# Fitting a nanobody to a bacterial PIN domain protein

The site on this bacterial PIN domain-containing protein posed a problem of mixed chemistry. Its helices and loops set oily side chains among charged ones, so a binder had to cover the former without stranding the latter away from water.

Target sequence: MGKKYLIDSNCIIDFCNGKLPAPARELFFAIEQPVISVITQIEVLGFEIAERKEEKLLNDFISIATILPLNLPVALKTIEIKKRARIKLPDAVIAATALHVNSILLTRNVSDFKHIAGLKLQNPWDL

Starting nanobody sequence: QVQLQESGGGLVQAGGSLRLSCAASGRTDSINVMGWFRQAPGKEREFVAAILLSLGFTYDADSVKGRFAISRDNAKNTVYLQMNSLKPEDTAVYYCAANRLLSLRNPNNPYNYWGQGTQVTVSS

Predicted starting complex, target first:
């Protein structure tokens, strides 16, 4: 039984742009089923993409990912997080989603999330 | 539907080289990764190497690192496995595989497309 990851927007974009270091790319290759928040879907696909090859890979990544909704359980966890931490709403939803499904949040911005109790974090640049 | 056609297998002496080819046809726009597995008699099918078609990133099994190299020709929907410094332990049926996902490491993934296999025999 392998570790479960929730992948944030910047990690997906950096993977698709070829900017991740080799250990991080290996982790992505080991992830058989990517899992993301609907917030991440919006952030990745809501960005205008200039290069066709990058656009195809981003779209394909999103199309095969399991997209977790902002449903009532996630919203309630988001409220709890917002009461206890100074955090932007999109990040609070992403953190609540990772907690809800007991996944490691794969993010470069560990400092934005480290105050959230119970949240497991992995910076792919520290692998 | 994706169809995969392997070629290039055969008999080679230890220390020799072979180049395998795999041409994809059909709904090739539905695949993101292509690569190779191998299966020796009495053993489980094992991962050899794969390439992410859009970006050209490659990854390979430790047992073949430095000896095998995977490459692509996207215009021909074809990937190649250059096998150098071959050893008798490399003797196996080599299967081309493809998937819509980012990973091709699990031979039991139900979404893997498979070729028919090509025999590689390395004699001492």
């Amino acid at each position: 039984m392998g570790k479960k990851y929730l992948i944030d927007s910047n990690c997906i974009i950096d993977f698709c742009n070829g900017k991740l270091p080799a250990p991080a790319r290996e982790l992505f290759f080991a992830i058989e089923q990517p899992v993301i928040s609907v917030i991440t879907q919006i952030e990745v696909l809501g960005f205008e993409i200039a290069e066709r090859k990058e656009e195809k890979l981003l779209n394909d990544f999103i199309s095969i990912a399991t997209i977790l909704p902002l449903n009532l359980p996630v919203a309630l966890k988001t409220i709890e997080i917002k009461k206890r931490a100074r955090i932007k709403l999109p990040d609070a939803v992403i953190a609540a989603t990772a907690l809800h499904v007991n996944s490691i949040l794969l993010t470069r911005n560990v400092s934005d999330f480290k105050h959230i109790a119970g949240l497991k974090l992995q910076n792919p640049w520290d692998l | 539907q994706v169809q995969l056609q392997e070629s290039g297998g055969g008999l080679v002496q230890a220390g020799g080289s072979l180049r395998l080819s795999c041409a994809a046809s059909g709904r090739t726009d539905s695949i993101n990764v292509m690569g190779w597995f191998r299966q020796a008699p009495g053993k489980e099918r094992e991962f050899v190497a794969a390439i992410l078609l859009s970006l050209g990133f490659t990854y390979d099994a430790d047992s073949v690192k430095g000896r095998f190299a995977i490459s692509r020709d996207n215009a021909k929907n074809t990937v190649y496995l250059q096998m150098n410094s071959l050893k008798p332990e490399d003797t196996a049926v080599y299967y081309c595989a493809a998937n819509r996902l980012l990973s091709l490491r699990n031979p039991n993934n139900p979404y893997n497309y498979w070729g028919q296999g090509t025999q590689v025999t390395v004699s001492s």

Every structure and outcome described here was computed, and none was tested at the bench. At each step, a script mutated the working design, meaning the best one so far. The starting nanobody reached the target mainly through two of its binding loops, CDR2 and CDR3.

## 1. R100Y

R100, in the binder's CDR3, hydrogen-bonded to target S63 and lay against I64. With tyrosine there, computed binding went down, and the mutation was dropped. The variant could not be placed reliably on the target, so loss of the hydrogen bond was only a possible cause.

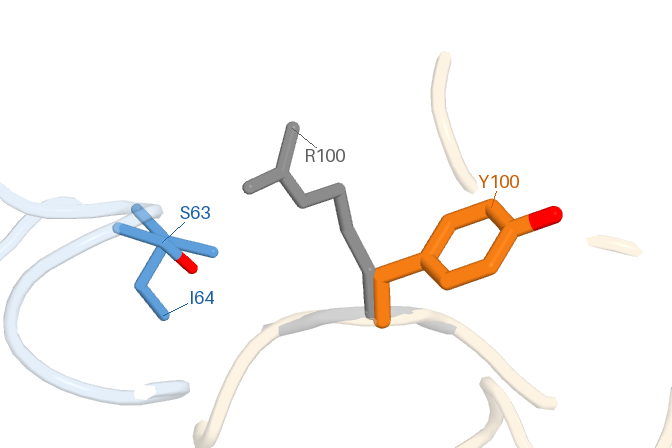
R100Y near target S63 and I64, with the old side chain gray, the new one orange and target residues blue. Only one of the repeated predictions is pictured each time, with dashes for its possible hydrogen bonds; some don't hold up in repeat predictions, and the text doesn't count them.

## 2. S54V/R100D/L101I

Binder S54, in CDR2, touched target L57, while R100 bonded to target S63 and shared target I64 with L101. The triple mutant came out far behind in the prediction and was discarded. It had no dependable binding geometry, and the charge reversal could not be separated from the other mutations.

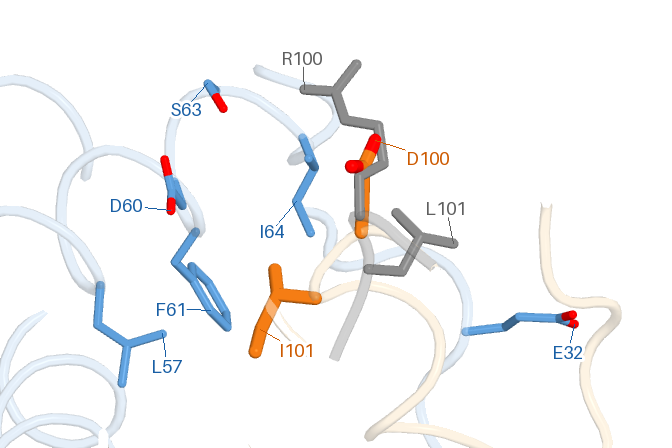
L101I and R100D, laid onto the earlier design's pose, near target D60, F61, S63 and I64.

## 3. R105K

R105 in CDR3 only grazed target F29. Lysine was predicted to strengthen binding and entered the working design. K105 rested against F29, and binder F47 and A50 also gained contact with that ring. The slimmer side chain may have let the nanobody settle closer while keeping its positive charge.

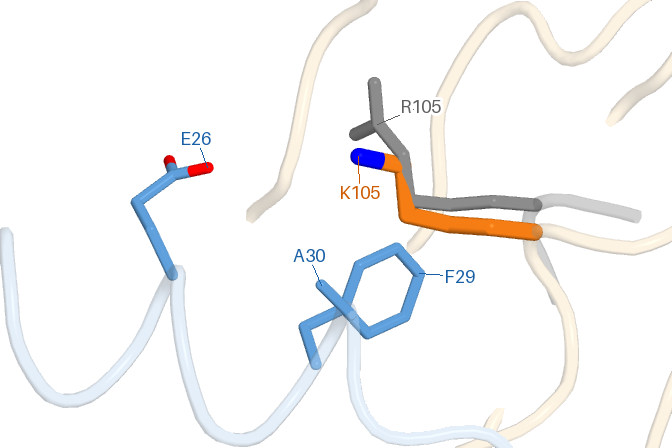
R105K beside target E26, F29 and A30.

## 4. S54D

Binder S54 now made only glancing contact with target L57. Aspartate left computed binding about level, so serine stayed. D54 made a backbone hydrogen bond with target K53, which apparently brought little net benefit.

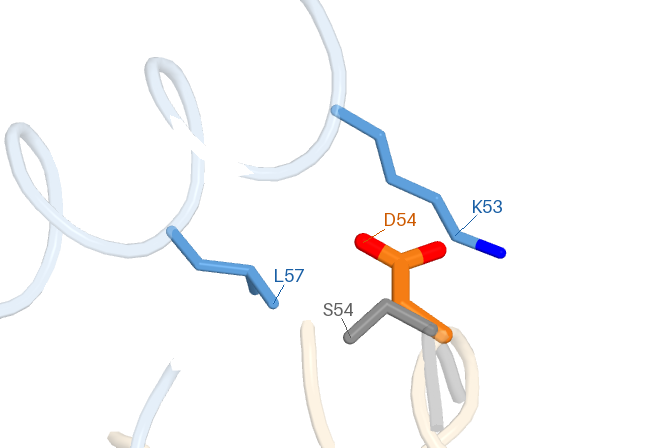
S54D with target K53 and L57.

## 5. Y59F/N99S/L102Y

In CDR2, Y59 lay across target R25, E26 and F29. In CDR3, N99 had no lasting target contact, and L102 touched target F15 and F61. The combination came out ahead in the prediction, and all three mutations were carried forward.

F59 kept the same neighbors, S99 stayed off the target, and Y102 extended its reach to target I64. The larger ring may have covered the hydrophobic patch better, but this step alone could not assign credit.

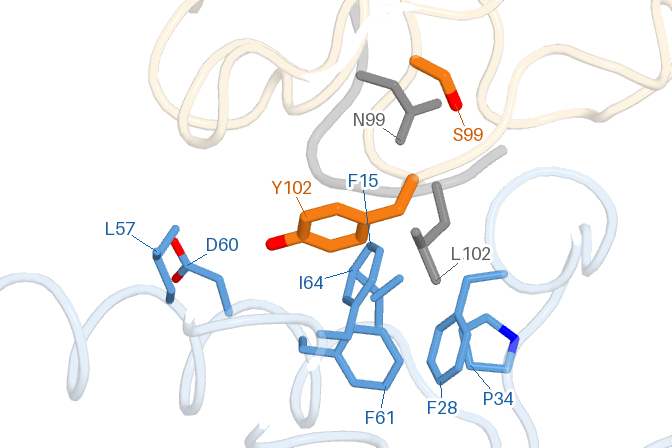
L102Y and N99S, with target residues including F15, F61 and I64.

## 6. F59Y

This mutation restored a hydroxyl to binder F59, which contacted target R25, E26 and F29. Computed binding went down sharply, and phenylalanine was retained. No trustworthy complex emerged. Tyrosine had been tolerated before step 5, so the cost of its hydroxyl probably depended on the accompanying mutations, perhaps through a shift in how the ring sat.

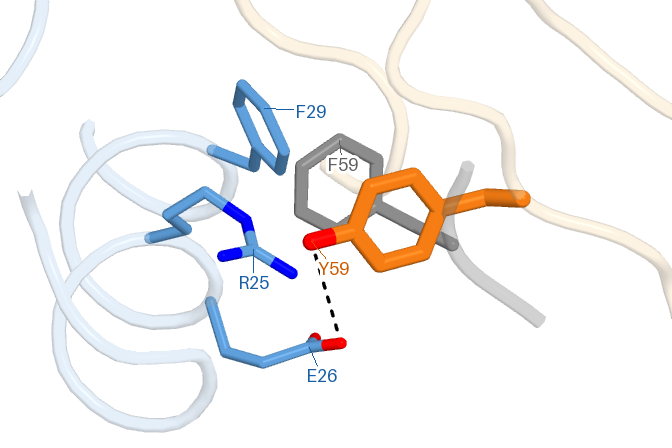
F59Y beside target R25, E26 and F29.

## 7. S103V

S103 in CDR3 hydrogen-bonded to the backbone of target F29. Valine was predicted to weaken binding greatly and was rejected. It touched target I31 and E32 instead. Valine has no hydroxyl, so it probably left a target backbone group without its polar partner.

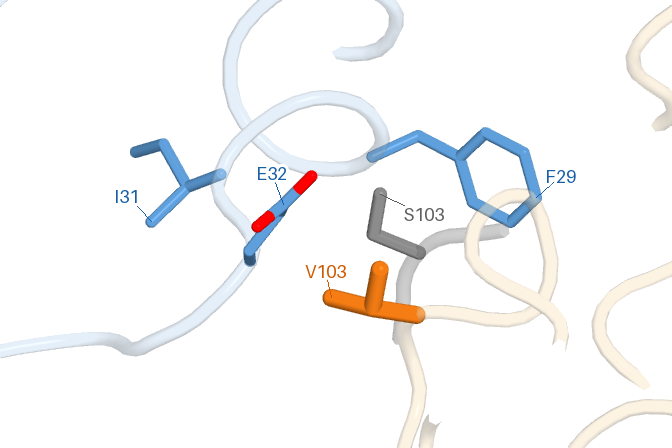
S103V with target F29, I31 and E32.

## 8. Y102M

Binder Y102 covered target F15, F61 and I64. Methionine roughly tied with it in the prediction, and tyrosine stayed. M102 kept target F15 and F61 and traded I64 for L57 and D60, while binder L55 also reached target L57. This patch seemed to accept a flexible hydrophobic chain as readily as a ring.

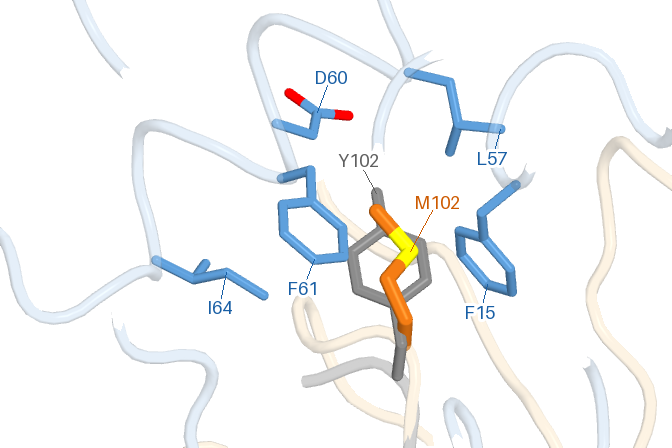
Y102M among target F15, L57, D60, F61 and I64.

## 9. S54R

Binder S54 leaned on target L57. With arginine in its place, the design fell far behind in the prediction and was set aside. Its placement was too uncertain to give contacts. Since aspartate had been tolerated, arginine's bulk or its positive charge near target K53 and K56 was a plausible cause.

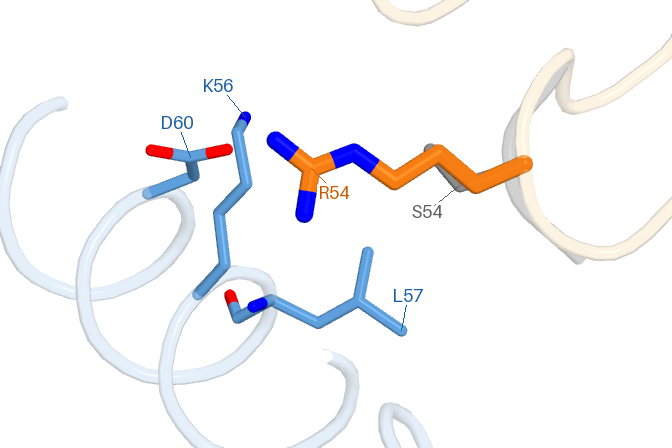
S54R, laid onto the earlier design's pose, near target K56, L57 and D60.

## 10. L55P

L55 in CDR2 sat against target F15. Proline lowered computed binding and was not kept. P55 touched target G18 instead, and binder F57 picked up contact with F15. Proline is shorter than leucine and restricts the backbone, either of which could have spoiled the loop's fit.

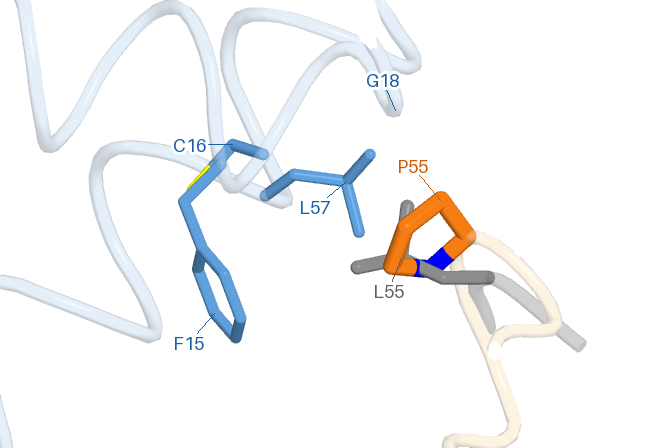
L55P near target F15, C16, G18 and L57.

## 11. F59M

The ring of binder F59 spanned target R25, E26 and F29. Methionine was predicted to weaken binding substantially, so the working design stood. M59 held E26 and F29 but lost R25. Together with step 6, this suggested a preference for a broad, flat side chain without a polar tip.

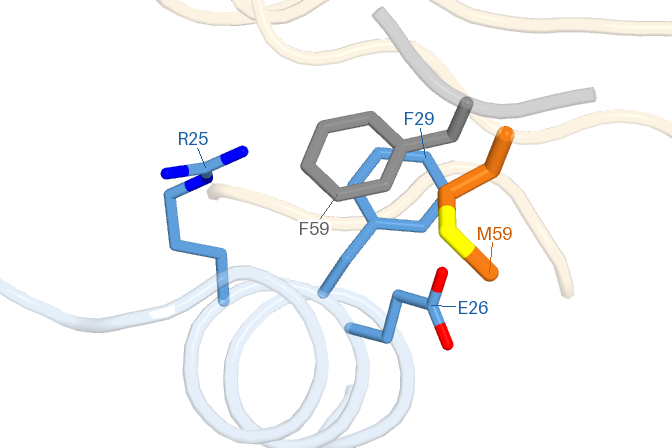
F59M with target R25, E26 and F29.

## 12. Y111N

Y111 in CDR3 just brushed target Q33. With asparagine, computed binding went up by a large margin, and the mutation joined the working design. N111 made no persistent target contact, but binder L104 now met target F29. Removing the ring may have let CDR3 sit differently, although the contacts did not explain the size of the gain.

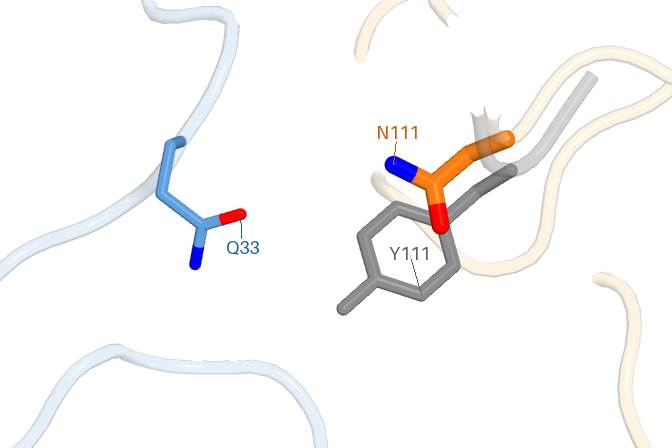
Y111N and target Q33.

## 13. L52Y

L52 in CDR2 contacted target F15. Tyrosine made essentially no difference to predicted binding, and leucine remained. Y52 reached both F15 and F29 on the target, but binder L55 lost target C16, so the gain and loss may have cancelled.

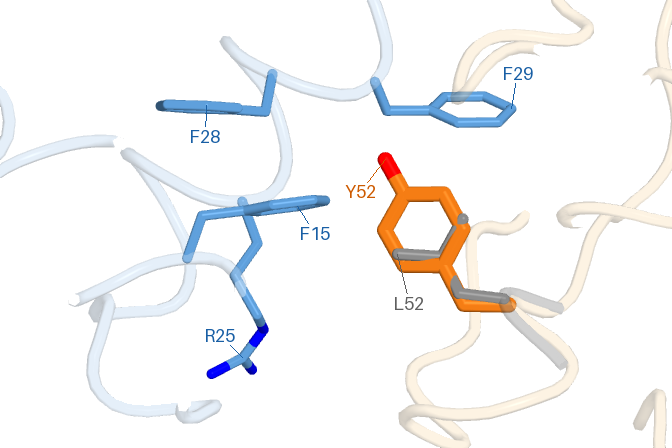
L52Y among target F15, R25, F28 and F29.

## 14. L52Y/F57Q/Y102L

Binder L52 touched target F15, binder F57 lay on target G18 and R25, and binder Y102 covered target F15, F61 and I64. Mutating all three sent computed binding steeply down, and none of the changes was kept.

Y52 again added target F29, but Q57 lost target G18, and both L102 and L55 lost target F15. New hydrogen bonds from binder N32 to target K56 and D60 did not compensate. Because L52Y alone had been neutral, the loss probably came from the other mutations or from the combination.

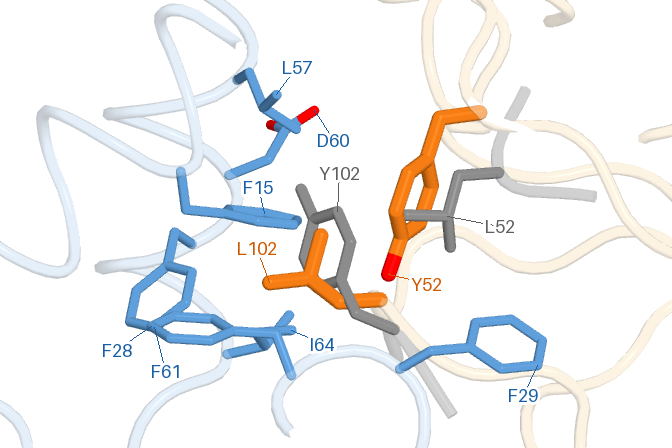
Y102L and L52Y, with target residues including F15, F29, F61 and I64.

## 15. S103D/L104M/N106E

Within CDR3, S103 bonded to the backbone of target F29, L104 touched the same residue, and N106 hydrogen-bonded to target E32. The variant came out far behind in the prediction and was abandoned.

Neither D103 nor M104 held on to the target, and E106 put a negative charge beside target E32. Binder D29 and N32, in CDR1, gained bonds to target K56, while binder L55 left target F15. Repulsion and the loss of CDR3's hydrogen bonds were likely contributors, in unknown shares.

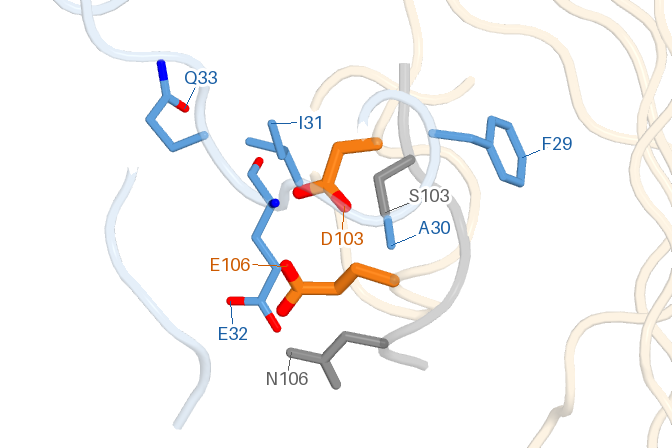
S103D and N106E along target F29, A30, I31, E32 and Q33.

## 16. F59L/Y102F/K105D

Binder F59 contacted target R25, E26 and F29; Y102 met target F15, F61 and I64; and K105 rested on target F29. Together the mutations were predicted to weaken binding severely, leaving the working design unchanged.

L59 lost target R25, D105 only skimmed the surface, binder F47 and A50 came off target F29, and binder L55 came off target F15. F102 added target L57 and D60, and other contacts appeared too. The disrupted fit around F29 may have outweighed these gains, though no mutation could be blamed alone.

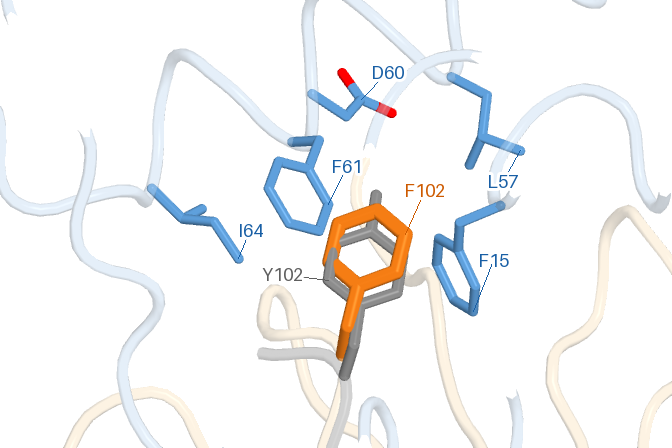
Y102F among target F15, L57, D60, F61 and I64.

## 17. S103F

Phenylalanine replaced binder S103, the hydrogen-bond partner of the target's F29 backbone. Computed binding went far down, and serine was kept. F103 lay against target I31 and P34. Binder L52 and L55 lost their hold around target F15 and C16, while CDR1 gained contacts with target K56 and L57. As with valine, the missing hydrogen bond was a likely cause, here perhaps compounded by bulk that shifted the nanobody.

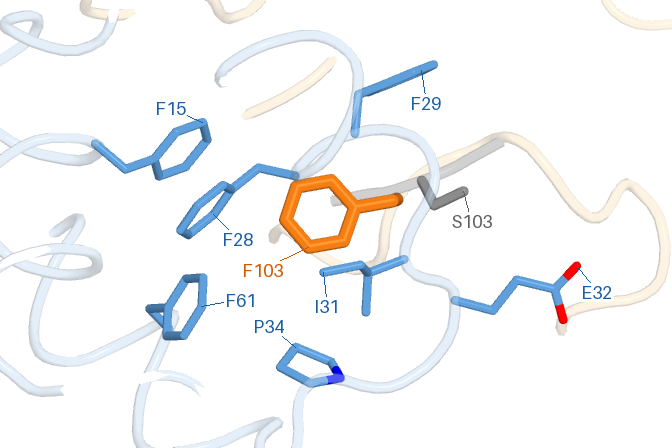
S103F, with target residues including F29, I31, E32 and P34.

## The resulting design

The best design carried Y59F/N99S/L102Y/R105K/Y111N. It came out far ahead of the starting nanobody in the prediction, and its interface was modelled with confidence.

Final sequence: QVQLQESGGGLVQAGGSLRLSCAASGRTDSINVMGWFRQAPGKEREFVAAILLSLGFTFDADSVKGRFAISRDNAKNTVYLQMNSLKPEDTAVYYCAASRLYSLKNPNNPNNYWGQGTQVTVSS

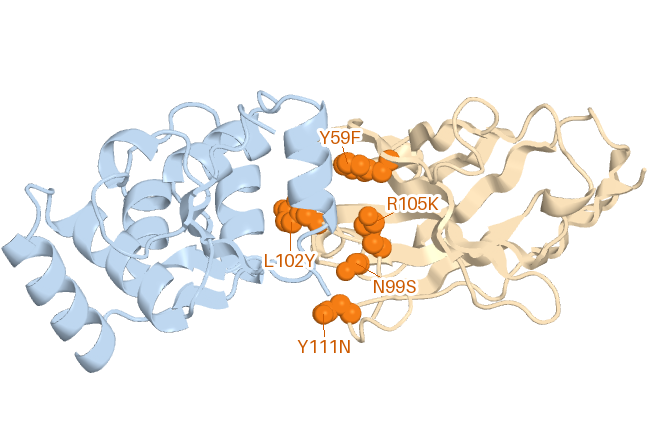
The whole final complex, with the target pale blue, the binder pale orange and the side chains that differ from the start as orange spheres.

## What this target wants from a binder

The predictions favored close, largely nonpolar cover of two target phenylalanines. Target F29 was surrounded by binder F47, A50, F59, L104 and K105, and target F15 by binder L52, L55 and Y102. Binder L101 and Y102 extended that cover to target I64, while binder F57 lay over target G18 and R25. Position 59 did best with phenylalanine, and 105 did better with lysine than arginine. Positions 52 and 102 each accepted either a ring or a sizable hydrophobic chain.

Among the binder's polar contacts, the predictions favored a small hydroxyl at 103 for the target's F29 backbone and a neutral amide at 106 for target E32. Outside the contact surface, asparagine at 111 was strongly preferred to tyrosine.

The single mutations predicted to weaken binding put hydrophobic residues at 103, arginine at 54, proline at 55, methionine or a restored tyrosine at 59, and tyrosine at 100. Acidic residues at 100, 103, 105 and 106 also looked worth avoiding, though each was tried only alongside other mutations.